# Substitutions in a minibinder against a Rhodoferax Sel1 repeat protein

The starting design was a helical minibinder of 63 residues, modelled against the helices of a Sel1 repeat family protein from an unclassified Rhodoferax. All structures and effects described here were computed, and none was confirmed by experiment.

Starting design: MKKFETAEELLAYYKKKLESGEFTDEDLENLIEQYDKLLKENGEGPNFGLFDFMKEYQASKLS

Target, possibly one domain of the protein: MKRMLILGMAVLTLGVSFSRASPAENAVAGQEQADHAKELQQLRPLADEGNAIAQFNLGVMYDVGRGVAQDYAQAVHWYRLAAMQGHAAAQFNLGGMYAQGQGLPQDFVRAHLWFNLAAVAGYAGAAKNRNSIARLMNPQQIDEAQKMARACQQRNFNECD

Predicted structure:
């Protein structure tokens, strides 16, 4: 029985022209990326000085690859710094990074912890996401996460990770 | 409030609004309220669709 060769991989190297942007679309995308790169350059000194908003925004840029190549480890780094200062959106995103194992090993206990802290701060969608991952956890893990969240708040978000 | 049959339809609708720049705070509230409900109504377990949308939303707020 003769094996069928799969020619699709060789043909796929030719590329699909419809997925390519027009010259006008390329110019707009190039300006948007340059604007994002300039924004990153302006944010970096503020983030280095401990500005939580700048740390969060820099984390988002690494998370989605805007103005810089996507890098989940860098995103986690900046989110963690902002989250430890009580920045609710950074706490929410750090929780999601733990839940999905992005830039660090998956850890539902720490995901629940950070989503819960973001929910206490009133961040939209945090309580829903906390409850969603709780359905993937056992009672002991939930109890541990809740205890860690209380301790973390008492320490003003220091050494919560 | 617009009705959707699935959480996937809900996310797709609001992704389009987000990309067009027409996404509002009310839209965010509607999305959050409906998402988990639609998963349950269709017998779907939890997933990360809402979280992934929130990342896109946050990125759209960058200048």
């Amino acid at each position: 029985m003769k094996r069928m060769l799969i020619l699709g991989m060789a043909v796929l190297t030719l590329g699909v022209s419809f997925s390519r942007a027009s010259p006008a679309e390329n110019a707009v995308a190039g300006q948007e990326q340059a604007d994002h790169a300039k924004e990153l350059q302006q944010l970096r000194p503020l983030a280095d000085e401990g500005n939580a908003i700048a740390q969060f925004n820099l984390g988002v840029m690494y998370d989605v690859g805007r103005g810089v190549a996507q890098d989940y480890a860098q995103a986690v780094h900046w989110y963690r710094l902002a989250a430890m200062q009580g920045h609710a959106a950074a706490q929410f995103n750090l929780g999601g990074m733990y839940a999905q194992g992005q830039g660090l090993p998956q850890d539902f206990v720490r995901a629940h912890l950070w989503f819960n802290l973001a929910a206490v701060a009133g961040y939209a969608g945090a309580a829903k996401n906390r409850n969603s991952i709780a359905r993937l956890m056992n009672p002991q893990q939930i109890d541990e996460a809740q205890k860690m969240a209380r301790a973390c708040q008492q320490r003003n978000f220091n050494e919560c990770d | 409030m617009k009705k959707f049959e699935t959480a996937e339809e809900l996310l797709a609708y609001y992704k389009k609004k987000l990309e067009s720049g027409e996404f509002t705070d009310e839209d965010l509230e509607n999305l959050i309220e409906q998402y988990d409900k639609l998963l349950k109504e269709n017998g779907e377990g939890p997933n990360f669709g809402l979280f992934d949308f929130m990342k896109e939303y946050q990125a759209s707020k960058l200048s």

Binder helix 3 supplied much of the interface. Its Phe51 and Met54 met target Phe92, Asp52 hydrogen-bonded to target Gln100, Lys55 formed a salt bridge with target Asp63, and Gln58 hydrogen-bonded to target Asn93 and Tyr123. Loop residues Pro46, Phe48 and Leu62 added packing at either end. From helix 2, Ile32 and Asp36 reached the target between Ala124 and Arg135.

## Helix 2 and the start of helix 3

In trial 1, introducing Glu33Tyr was predicted to lower binding. The glutamate had only grazed target Lys128, and the tyrosine found no lasting partner, while binder Asp36 gained a salt bridge to that lysine. These contacts did not clearly explain the decline, and the starting sequence remained the working design.

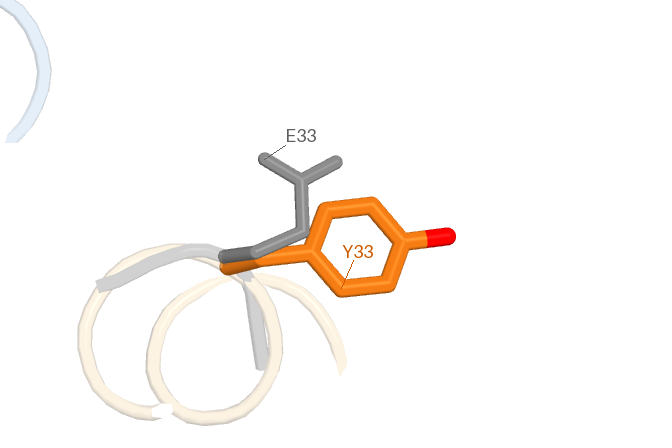
Glu33Tyr, with the old side chain gray and the new one orange; target residues, blue in other close-ups, were too distant to draw. Here and below, any dashes link polar atoms that lie close in one sampled model; only those that persist from model to model count as bonds in the text.

In trial 2, adding Phe51Val was expected to make binding tighter. The ring had rested against target Phe92, Asn93 and Gly96, whereas the valine met target Phe115. A compact hydrophobic side chain may have let the helix settle more comfortably, and Val51 entered the working design.

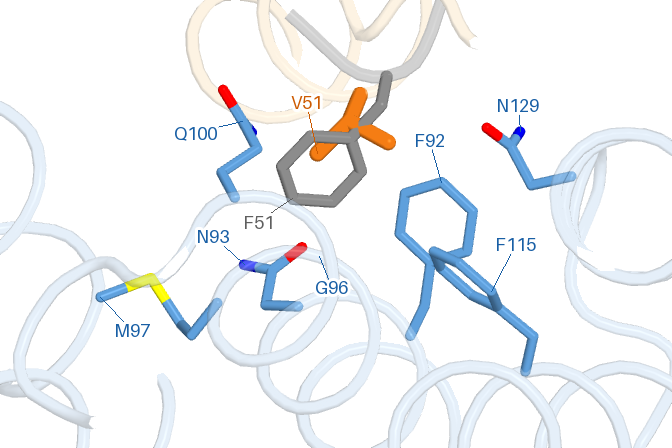
Phe51Val among target Phe92, Asn93, Gly96 and Phe115.

## The flanking loops and the periphery

Trial 3 combined Glu33Lys, Pro46Phe, Phe48Ile and Met54Ile, and the modelled grip loosened sharply. Previously, Glu33 had paired with target Lys128, Pro46 had touched target Leu136, Phe48 had covered target Ala99 and Gln100, and Met54 had lain against target Phe92 and Tyr123. The variant could not be placed reliably and was dropped, with no single substitution identifiable as the cause.

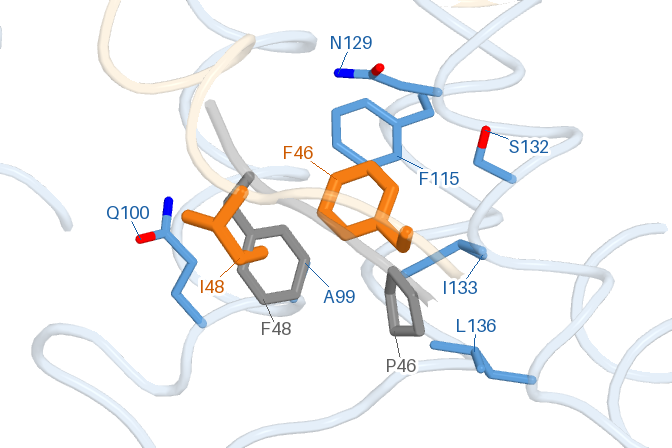
Pro46Phe and Phe48Ile near target Ala99, Gln100, Ile133 and Leu136.

In trial 4, Glu19Ala, when placed in the working design, shifted predicted binding unfavorably. Neither side chain at this helix 1 position engaged the target, so the contacts offered no explanation. Glu19 was retained.

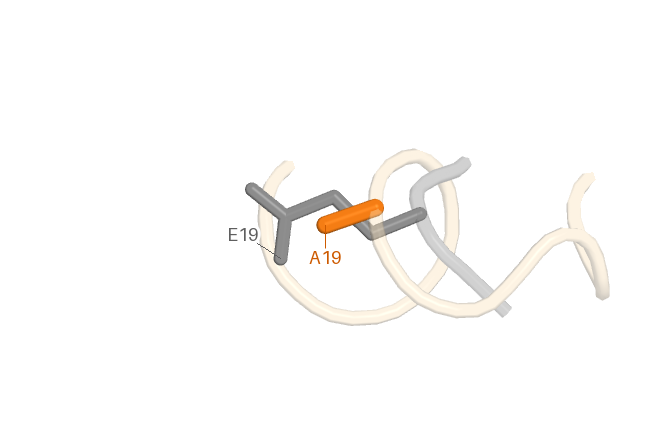
Glu19Ala, with no target residue near enough to show.

In trial 5, introducing Leu62Ala was predicted to lower binding greatly. Just beyond helix 3, the leucine had leaned on target Asn57 and Arg66, and without it no dependable bound arrangement emerged. A methyl group was probably too short to secure this end of the binder, and Leu62 stayed.

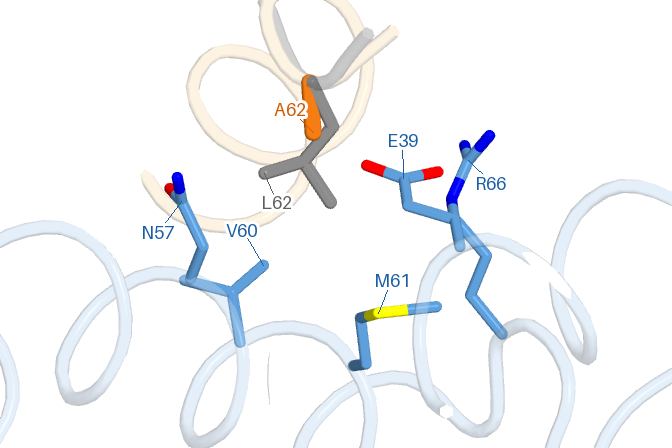
Leu62Ala beside target Asn57, Val60, Met61 and Arg66.

## Helix 3 at target Phe92

In trial 6, adding Met54Gln was expected to tighten binding. Methionine had contacted target Phe92 and Tyr123. Glutamine kept the Phe92 contact and exchanged the other for a hydrogen bond to the backbone of target Ala124. Its similar length apparently preserved useful packing while bringing an amide to a polar partner. Gln54 joined Val51 in the working design.

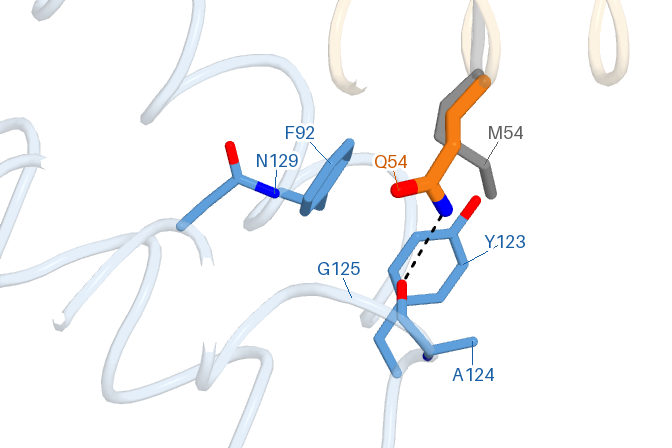
Met54Gln with target Phe92, Tyr123 and Ala124.

## The helix 2 edge and helix 1

In trial 7, the computed grip of the Leu39Glu variant neither tightened nor loosened appreciably. The leucine, in helix 2, had made no persistent contact, whereas glutamate formed salt bridges with target Lys128 and Arg135 and a hydrogen bond to target Ser132. Exposed charge pairs often barely repay the cost of shedding water, which may have applied here. The substitution was not adopted.

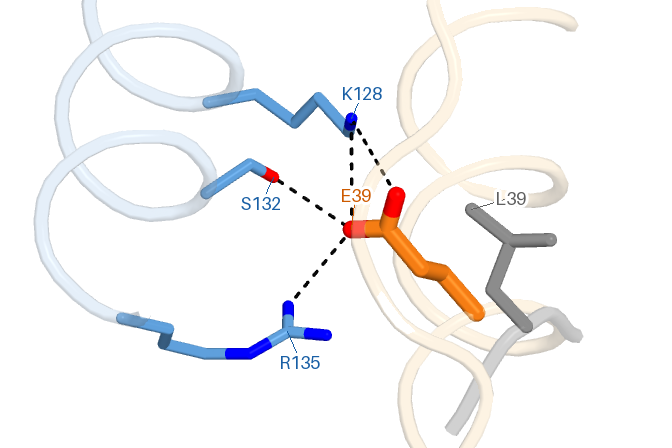
Leu39Glu facing target Lys128, Ser132 and Arg135.

In trial 8, Glu19Ala, now placed in a working design containing Gln54, left predicted binding about where it was. Position 19 again lay off the interface, although binder Glu33 gained a salt bridge to target Lys128. The contacts did not settle why the result differed from trial 4, and the working design was unchanged.

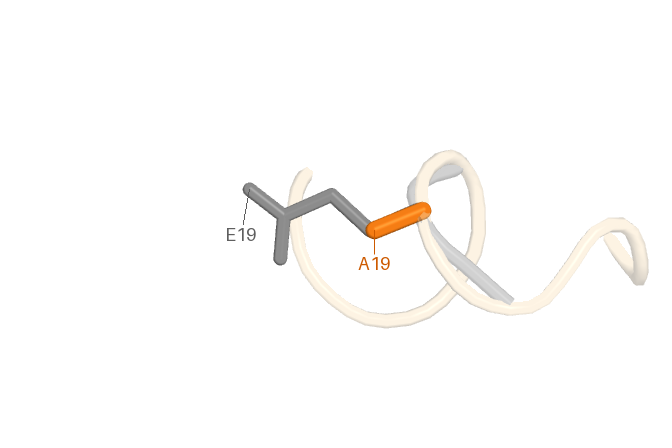
Glu19Ala, again with no target residue within drawing range.

## Polar contacts of helix 3 and their surroundings

In trial 9, introducing Lys55Gln was predicted to reduce binding severely. Besides its salt bridge to target Asp63, this helix 3 lysine had hydrogen-bonded to target Gln102 and pressed against target Asn93. The shorter, neutral glutamine gave no trustworthy complex, suggesting that charge and reach mattered here. Lys55 was kept.

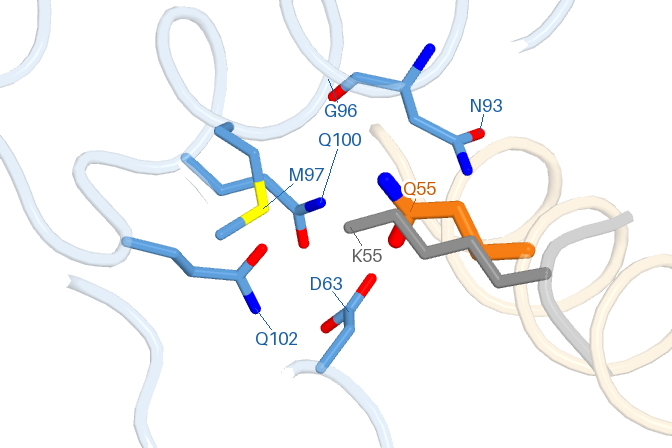
Lys55Gln near target Asp63, Asn93 and Gln102.

In trial 10, adding Glu8Lys, Ile32Leu, Asp52Asn and Gln54Met was expected to make binding much weaker. Position 8 stayed clear of the target, and Asn52 preserved the hydrogen bond to target Gln100. However, Leu32 touched target Ala124 without reaching Gly125 or Lys128, and Met54 gave up the backbone hydrogen bond for its former packing. That reversion probably contributed, given trial 6, but its share could not be separated. The set was discarded.

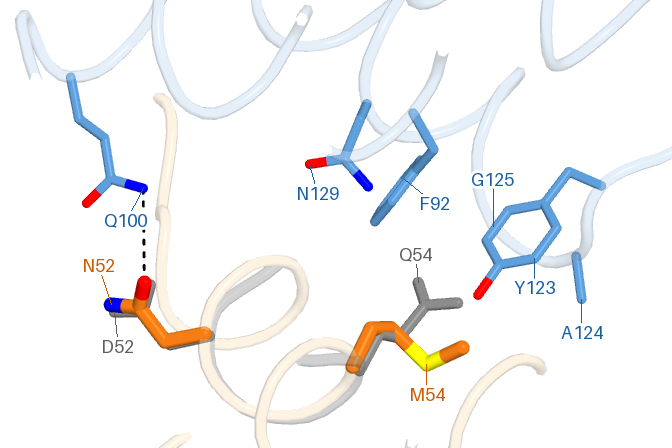
Gln54Met and Asp52Asn with target Phe92, Gln100, Tyr123 and Ala124.

In trial 11, the modelled grip of the Glu33Arg variant was essentially unchanged. A glancing contact between helix 2 and target Lys128 disappeared, and nothing replaced it. Tolerance of this charge reversal suggested that the glutamate contributed little at that stage. Arginine was not carried forward.

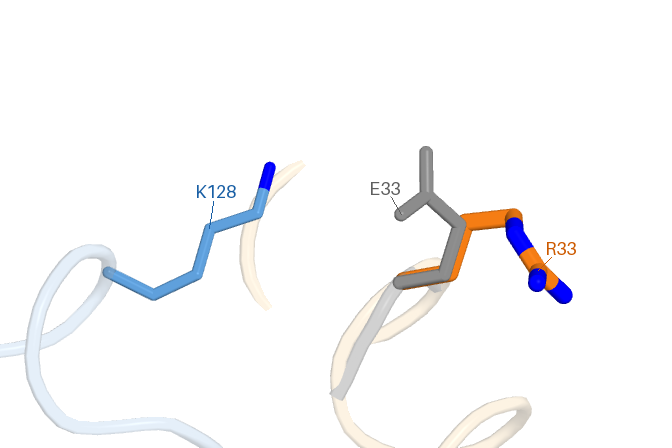
Glu33Arg near target Lys128.

## The Phe48 loop and the length of helix 3

In trial 12, Ala7Ser, Asn30Glu, Phe48Gly and Val51Phe together shifted predicted binding very unfavorably. Positions 7 and 30 made no stable contact before or after. Phe48 had covered target Ala99, Gln100 and Ile133, whereas glycine merely brushed Gln100. Phe51 lost valine's contact with target Phe115, and the hydrogen bond from binder Asp52 to target Gln100 vanished. Lost loop packing and restored bulk at position 51 were both plausible causes, and none of the substitutions was kept.

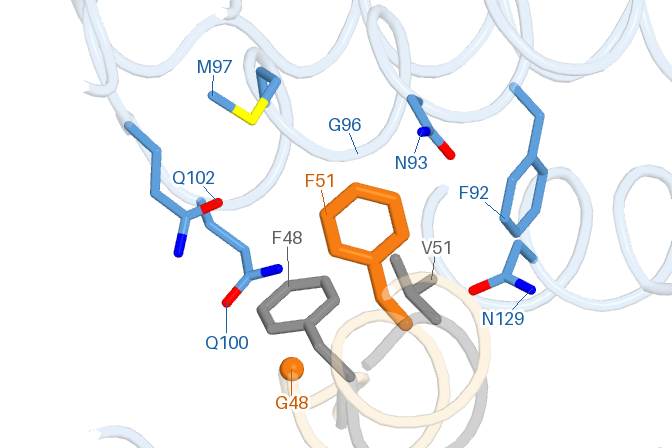
Val51Phe and Phe48Gly beside target Phe92, Gly96 and Gln100.

In trial 13, introducing Glu33Asp, Lys55Leu, Gln58His and Leu62Met was predicted to lower binding greatly. Asp33 remained marginal. Leu55 lay against target Val60, Asp63 and Val64 but could not form the salt bridge, and His58 kept the hydrogen bond to target Tyr123 while losing that to Asn93. Met62 added contact with target Met61 and a backbone hydrogen bond to Arg66, and the binder moved on the target. The new packing apparently failed to offset the lost polar pairings, and the set was rejected.

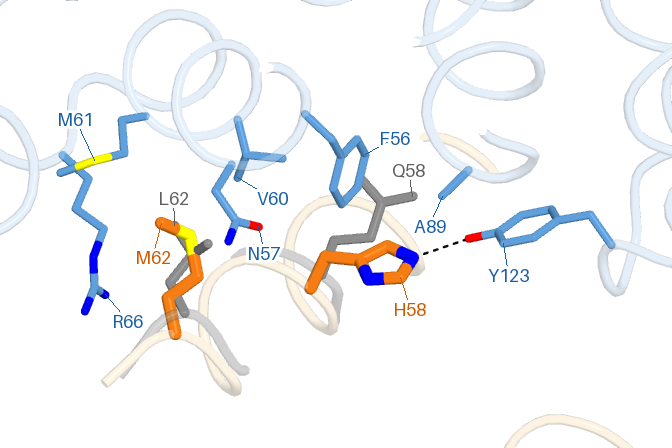
Leu62Met and Gln58His with target Phe56, Met61, Arg66 and Tyr123.

In trial 14, adding Phe48Leu was expected to weaken binding. Leucine still met target Gln100 but no longer reached Ala99 or Ile133. This loop position seemed to need the breadth of a ring as well as hydrophobicity, and Phe48 remained.

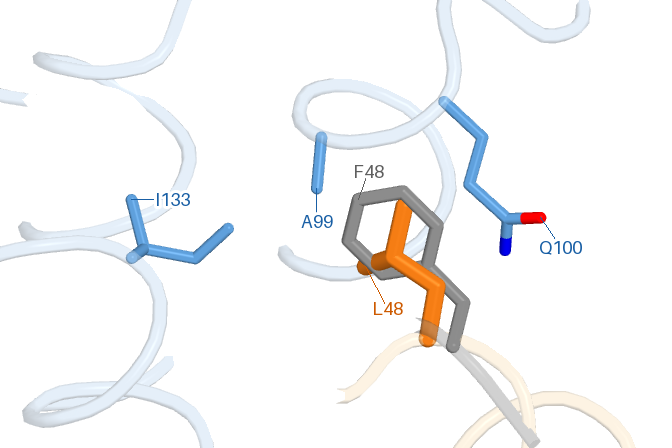
Phe48Leu with target Ala99, Gln100 and Ile133.

## Contacts from target Asn129 to Arg135

Trial 15 combined Glu19Ala, Ser20Ala, Leu39Glu and Leu50Asn, and the computed grip tightened. Positions 19 and 20 remained outside the interface. Glu39 gained a hydrogen bond to target Ser132 and a salt bridge with target Arg135, which no longer lay near the like charge of binder Lys40. In helix 3, Asn50 hydrogen-bonded to target Asn129, which leucine had scarcely touched. Since Glu19Ala and Leu39Glu had each been neutral in this background, Asn50 or a joint effect may have been responsible, but no variant isolated the cause. All four entered the working design.

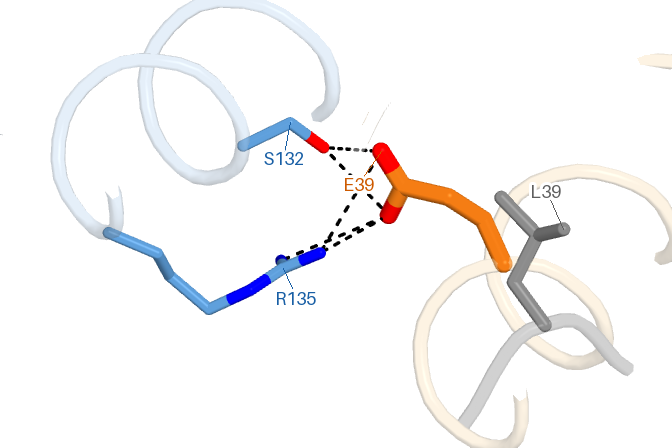
Leu39Glu with target Ser132 and Arg135.

## Helix 3 at target Asn93 and Tyr123

In trial 16, Gln58Trp, when placed in the working design, shifted predicted binding sharply for the worse. Glutamine had fitted against target Phe56 and Val60 while hydrogen-bonding to target Asn93 and Tyr123. The variant had no reliable placement, probably because the bulky indole could neither fit nor reproduce those bonds. Gln58 was retained.

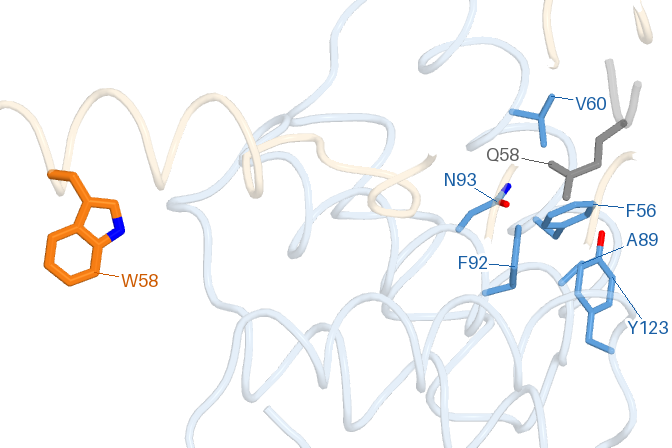
Gln58Trp laid onto the earlier design's pose, among target Phe56, Val60, Asn93 and Tyr123.

## The whole interface

The best design came from trial 15 and carried Glu19Ala, Ser20Ala, Leu39Glu, Leu50Asn, Phe51Val and Met54Gln. It was predicted to bind far better than the starting design, with a confidently modelled interface.

Final design: MKKFETAEELLAYYKKKLAAGEFTDEDLENLIEQYDKLEKENGEGPNFGNVDFQKEYQASKLS

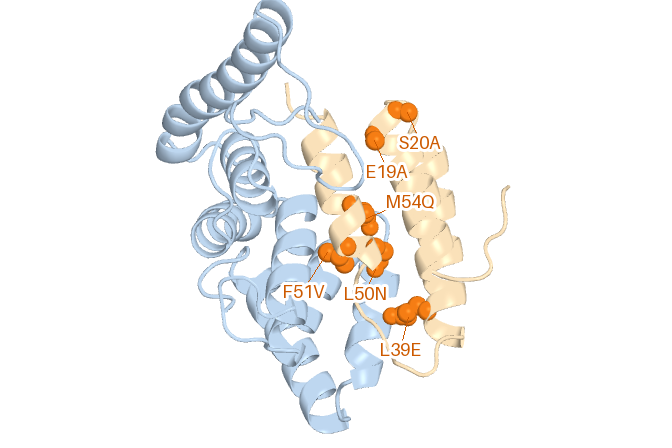
The final complex, with the target pale blue, the binder pale orange and side chains differing from the start as orange spheres.

The predictions favored a helix 3 with compact, hydrophobic Val51 near target Phe92 and Phe115, an amide at position 54 reaching the backbone of target Ala124, positively charged Lys55 against target Asp63, and Gln58 bridging target Asn93 and Tyr123. On the flanks, they favored aromatic Phe48 and a sizeable hydrophobic residue such as Leu62. Ile32, Glu39 and Asn50 appeared to suit the target surface from Ala124 to Arg135, although support came only from combined substitutions. The predictions argued against bulky rings at binder positions 33, 51 and 58, smaller side chains at 48 and 62, and loss of the charge at 55.